# Mutating a nanobody against a cyanobacterial DUF732 protein

The target was a DUF732 domain-containing protein from Cyanophyceae.

Target sequence: MRRYLLALSFAGCLAIAVPPQVHSQSNVLDPVRPKNSPLAKSMCDQFRKLNAQGISAKSQASISSLASSQGLSYIDADVRTTYVIAIHCSTVF

Starting nanobody, numbered sequentially along the chain: EVQLVESGGGLVQAGGSLRLFCAASGFTLSGGVLAWLRQAPGKRREWVADIDSSGNPDYADSVKDRFTISRDNAKNTVSLQMNSLKPEDTAIYFCARIGRDRVEEEEDNWRAHVYWGQGTQVTVSS

Every structure and every effect on binding described here was computed, not measured in an experiment.

## 1. A112G/H113D

The CDR3 double mutation A112G/H113D was predicted to impair binding severely. In the starting nanobody, A112 rested against target D78 and V79 and made backbone hydrogen bonds with target K58 and D78, while H113 only grazed target T82. The mutant could not be placed reliably on the target. Glycine may have loosened the loop, or the new aspartate may have been repelled by target D78, but the two effects could not be separated.

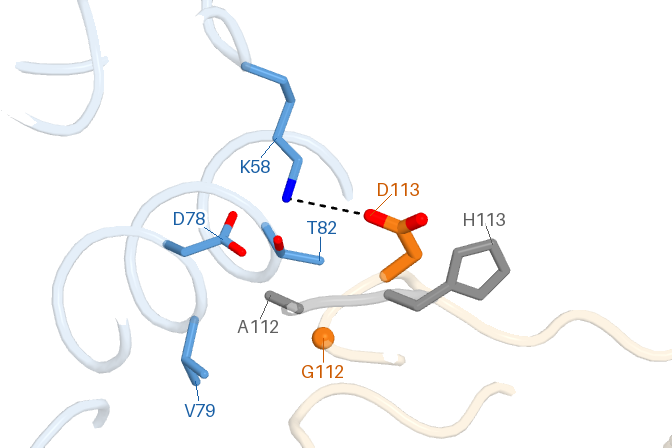
A112G/H113D near target K58, D78, V79 and T82, with old side chains in gray, new ones in orange and target residues in blue. Dashes in these pictures mark polar contacts in a single prediction; the text follows the consensus of the predictions, so the two can differ.

## 2. S53R/A112F

S53R/A112F, also made from the starting sequence, was predicted to destabilize the complex greatly. Binder S53 in CDR2 had no consistent target contact, whereas A112 sat against the helical target residues D78 and V79. No trustworthy binding mode emerged for the mutant. A phenyl ring may not fit where alanine's methyl group did, although the added arginine could also have been responsible.

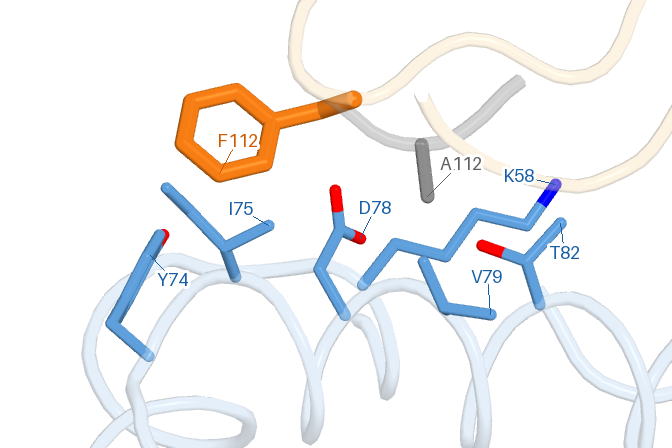
A112F with target K58, Y74, I75, D78, V79 and T82.

## 3. G31N/H113S

Together, G31N and H113S were predicted to boost binding strongly, and this mutant became the parent sequence. In CDR1, G31 had only brushed target Q25, but N31 formed a backbone hydrogen bond with it. In CDR3, serine at 113 stayed as marginal to target T82 as histidine had been. The new bond is a plausible source of the gain, though neither mutation was tested alone.

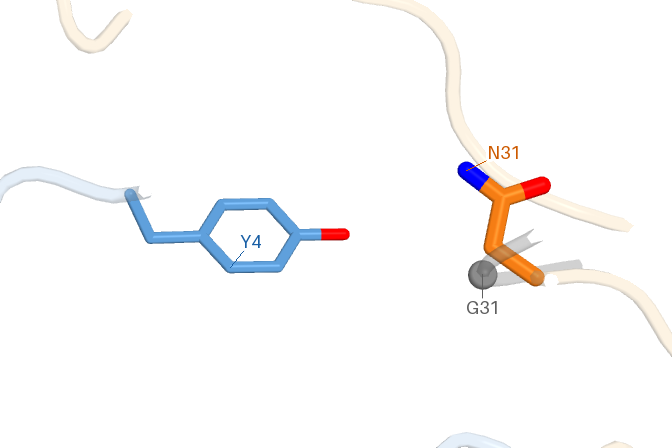
G31N shown with target Y4.

## 4. R100Y/W110Y

Placing two tyrosines in CDR3 with R100Y/W110Y was predicted to diminish binding. Binder R100 had lain against target I75 and formed a salt bridge with target D76. Y100 made a hydrogen bond to D76 instead and contacted target H23, I75 and V79. Binder Y110 kept the tryptophan's contact with I75, reached target P20 and hydrogen-bonded to the backbone of target V18. The broader footprint did not pay off, and the contacts do not clearly explain why.

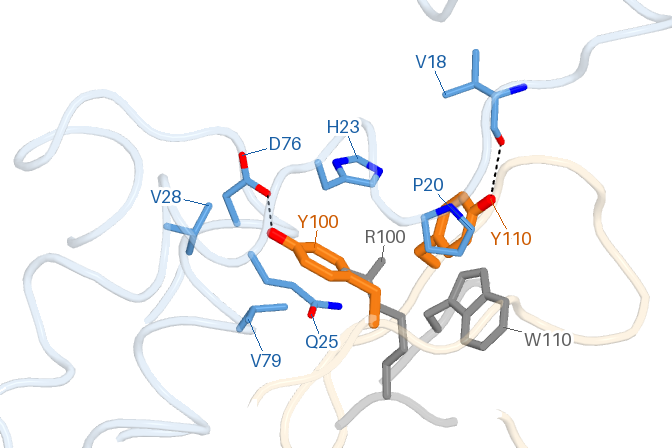
R100Y/W110Y among target residues including V18, P20, H23, D76 and V79.

## 5. D50R/R102E

The two charge reversals in D50R/R102E were predicted to impair binding drastically. Binder D50 in CDR2 had held target R33 through a salt bridge and a backbone hydrogen bond, and had also hydrogen-bonded to target Y83. Binder R102 in CDR3 had no regular partner. The mutant's placement was too uncertain to read new contacts, but D50R is the likelier cause, since it would put a long, positive side chain beside the target's own arginine.

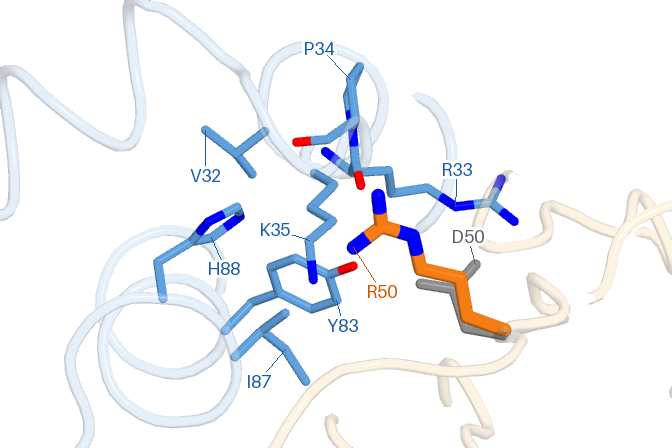
D50R, overlaid on the parent's pose, near target R33, P34, K35 and Y83.

## 6. R100T

R100T was predicted to leave binding about the same, and the parent sequence was kept. Threonine gave up the salt bridge to target D76, still touched target I75 and hydrogen-bonded to the backbone of target P20. The nanobody also shifted, picking up contacts with target V22, S24 and P34. Meanwhile, binder V33 left target L29, and binder N31 and D50 lost their backbone hydrogen bonds to target Q25 and R33, respectively. These gains and losses may have roughly cancelled.

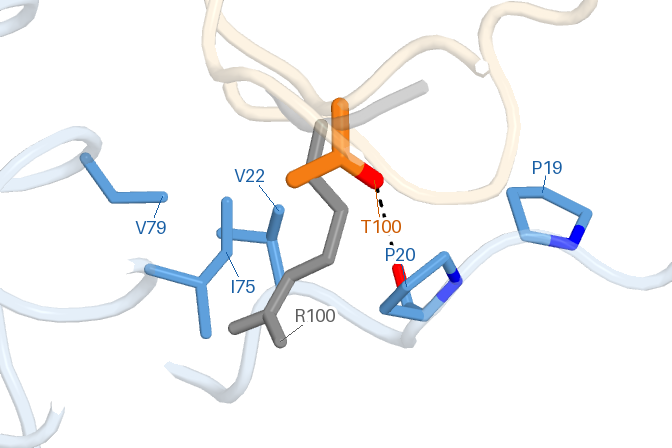
R100T near target P20, V22, I75 and V79, with the parent overlaid on the new pose.

## 7. D52W

In CDR2, D52W was predicted to destabilize the complex. Binder D52 had made a hydrogen bond to target S26 and a salt bridge to target R33, while sitting close to the like charge of target D30. Tryptophan removed that repulsion and spread across target Q25, S26, L29, D30 and R33, but made neither polar interaction. This largely polar patch seems to suit a small hydrogen-bonding side chain better than a bulky ring.

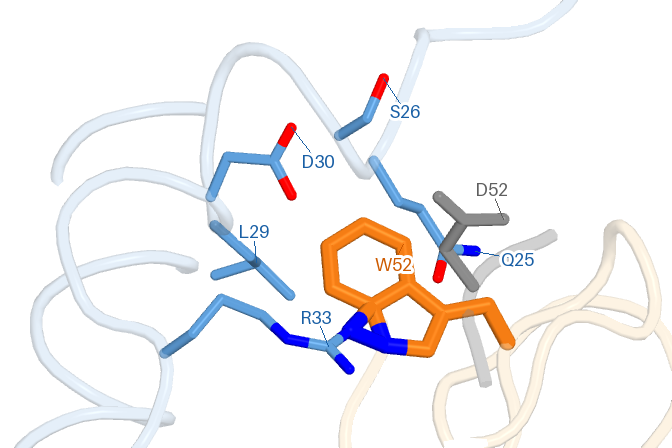
D52W with target Q25, S26, L29, D30 and R33.

## 8. W110K

The CDR3 mutation W110K had essentially no predicted effect on binding and was not carried forward. The tryptophan had leaned on target I75, whereas lysine only skimmed target Y74 and I75. Nearby, binder A112 gained a backbone hydrogen bond to target K58. Either that bond compensated, or the tryptophan had contributed little despite its size.

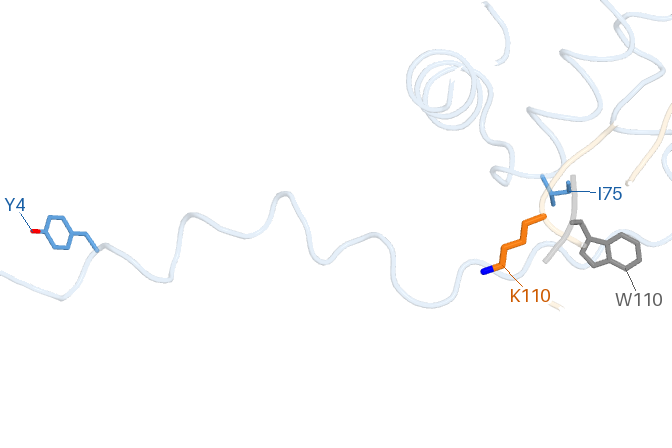
W110K with target Y4 and I75.

## 9. N31S/V33T

With N31S/V33T in CDR1, the complex was predicted to be about as stable as before, so the parent sequence stayed. Binder S31 lost the backbone hydrogen bond to target Q25, and T33 made only glancing contact with target L29 and Y83, where valine had been nestled. That tolerance suggests the bond to Q25 was not, by itself, the explanation for the large gain from G31N/H113S.

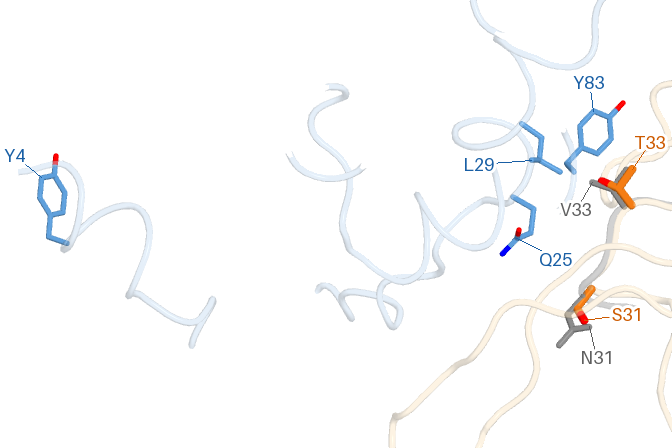
N31S/V33T with target Y4, Q25, L29 and Y83.

## 10. D58E

The conservative CDR2 mutation D58E was predicted to improve binding, and it joined the parent sequence. Binder D58 had scarcely reached target R33, while E58 settled against it. Glutamate carries the same charge as aspartate but is one methylene longer, so the benefit probably came from extra reach. The opposite charges are compatible, although the modelled contact was not a salt bridge.

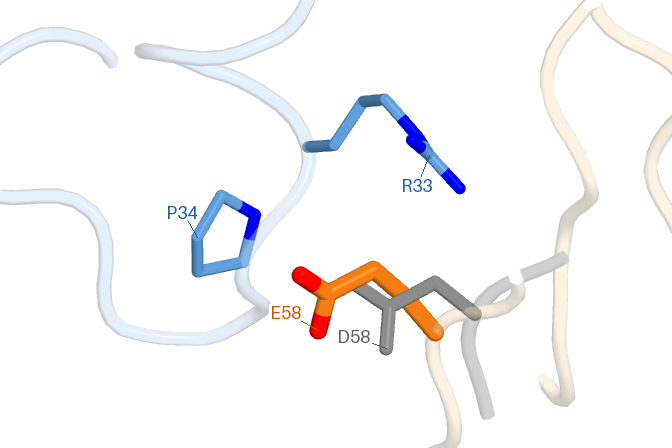
D58E beside target R33 and P34.

## 11. N56T

N56T, also in CDR2, was predicted neither to boost nor to diminish binding appreciably, and it was not kept. Both asparagine and threonine made a backbone hydrogen bond with target R33. An interaction through the main chain can survive a change of side chain, which likely explains why the two small polar residues were interchangeable.

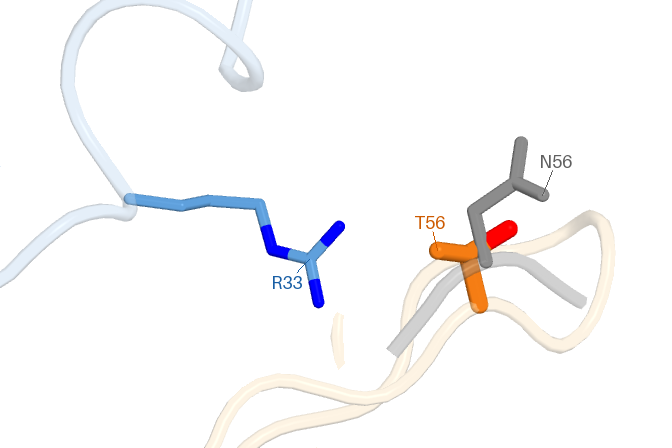
N56T beside target R33.

## 12. D52N/I98F

The combination D52N/I98F was predicted to stabilize the complex and became the new parent sequence. Binder N52 stayed against target S26 and R33. It lost the salt bridge to R33, but its neutral amide hydrogen-bonded to target D30, which the aspartate had faced with a like charge.

In CDR3, I98 had contacted target Y83, and the larger F98 extended to target A86 and I87 as well, covering a hydrophobic stretch of helix. Binder V33 and D50 also closed in on target R33. Both mutations make chemical sense, but neither can be credited separately.

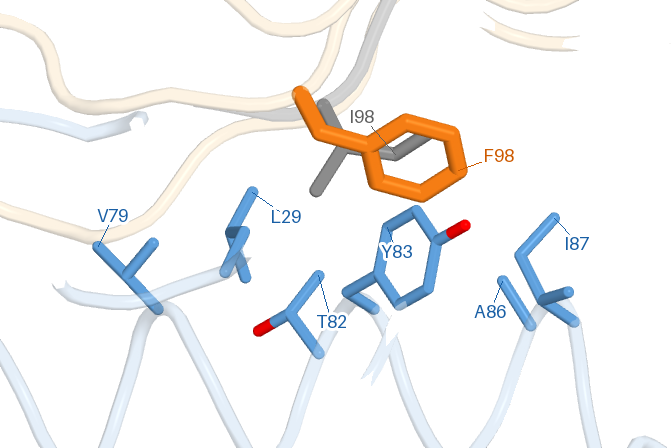
I98F among target residues including T82, Y83, A86 and I87.

## 13. D50R/E58T

D50R/E58T was predicted to diminish binding sharply. In the parent, binder D50 had a salt bridge to target R33 and a hydrogen bond to target Y83, while binder E58 lay along target R33 and P34. The mutant had no dependable docked structure. Removing both acids near R33 and adding a positive charge probably turned attraction into repulsion, consistent with the earlier mutant containing D50R.

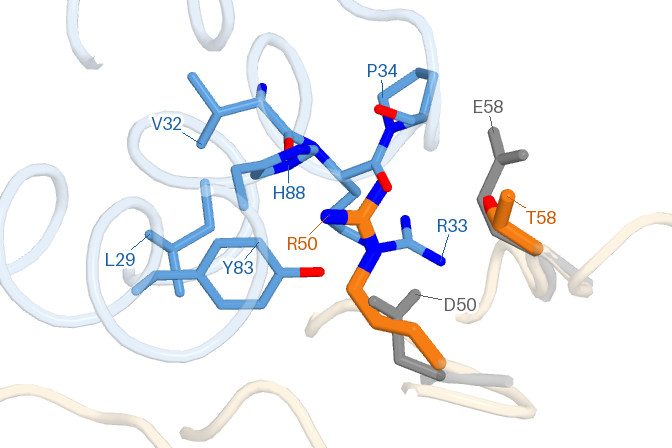
D50R/E58T, overlaid on the parent's pose, near target L29, R33, P34 and Y83.

## 14. W110S

Shrinking a CDR3 side chain with W110S left predicted binding roughly unchanged, and the parent sequence was retained. Serine lost the contact with target I75 and found no lasting replacement. As the nanobody repositioned, its D50 and E58 eased away from target R33, and its R100 lost the salt bridge to target D76. In exchange, binder N52 pressed against target D30, F98 reached target T82, and R100 made a backbone hydrogen bond with target Q25. As with W110K, the tryptophan appeared dispensable.

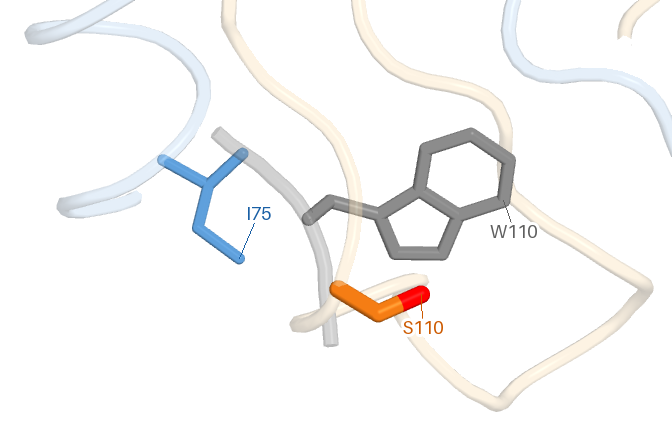
W110S shown with target I75.

## 15. F98W

Enlarging the aromatic ring with F98W was predicted to impair binding heavily. Tryptophan kept phenylalanine's contacts with target Y83, A86 and I87 and added target T82. Elsewhere, however, binder E58 lost its contact with target R33, and binder A112 lost its backbone hydrogen bond to target D78. The indole may have been too large for the site, disturbing the fit of both CDR2 and CDR3.

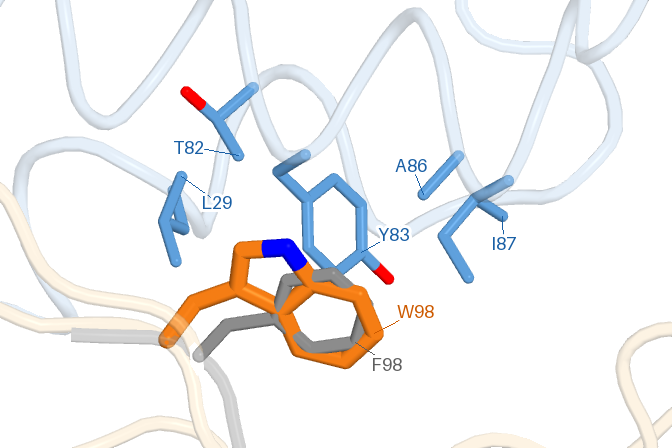
F98W with target L29, T82, Y83, A86 and I87.

## 16. V33E/D50Y

V33E/D50Y was predicted to destabilize the complex severely. Binder V33 had rested against target L29 and R33, and binder D50 had linked target R33 and Y83. The mutant's position on the target could not be established. Tyrosine cannot reproduce aspartate's salt bridge, and glutamate would bring a charge next to the hydrophobic L29, so either mutation could have done the damage.

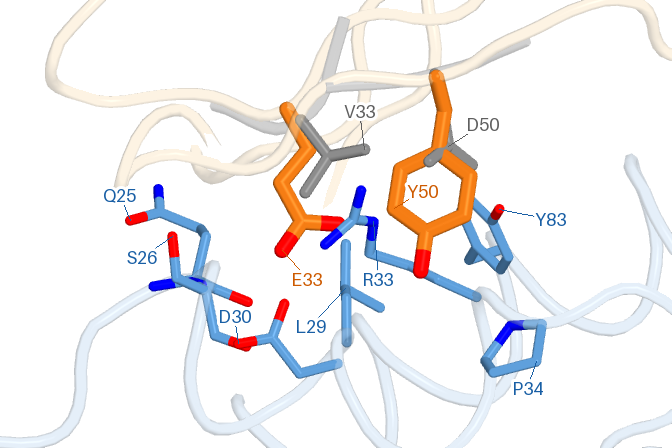
V33E/D50Y, overlaid on the parent's pose, near target L29, D30, R33 and Y83.

## What this target wants from a binder

The best design was mutant 12, carrying G31N/D52N/D58E/I98F/H113S. Together, these mutations were predicted to improve binding greatly over the starting nanobody, with a confidently modelled interface.

Final sequence: EVQLVESGGGLVQAGGSLRLFCAASGFTLSNGVLAWLRQAPGKRREWVADINSSGNPEYADSVKDRFTISRDNAKNTVSLQMNSLKPEDTAIYFCARFGRDRVEEEEDNWRASVYWGQGTQVTVSS

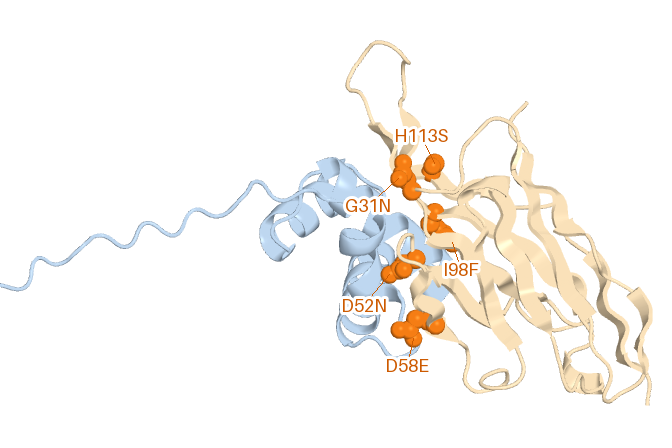
The whole final complex, with the target in pale blue, the nanobody in pale orange and side chains that differ from the start as orange spheres.

Around target R33, the predictions favored an acidic and polar CDR2. Binder D50 supplied a salt bridge to R33 and a hydrogen bond to target Y83, and glutamate at 58 reached R33 better than aspartate. At binder position 52, facing target S26 and D30, the best design had a small, neutral hydrogen-bond donor.

On the helical surface around target Y83, A86 and I87, the favored design used hydrophobic residues of the right size: F98, supported by framework L37 and W47. Further along, the binder's small A112 fitted against target D78 and V79, with V114 against target T82. Asparagine at binder position 31 and serine at 113 were favored as a pair, for reasons the contacts left unclear. Binder positions 31, 33, 56, 100 and 110 each tolerated a small polar replacement.

The predictions argued against tryptophan at binder position 52 or 98, and against paired tyrosines at 100 and 110, even though those side chains touched more of the target. They also favored leaving binder D50 and A112 alone: although neither was mutated in isolation, every mutant that replaced one was predicted to bind far more weakly.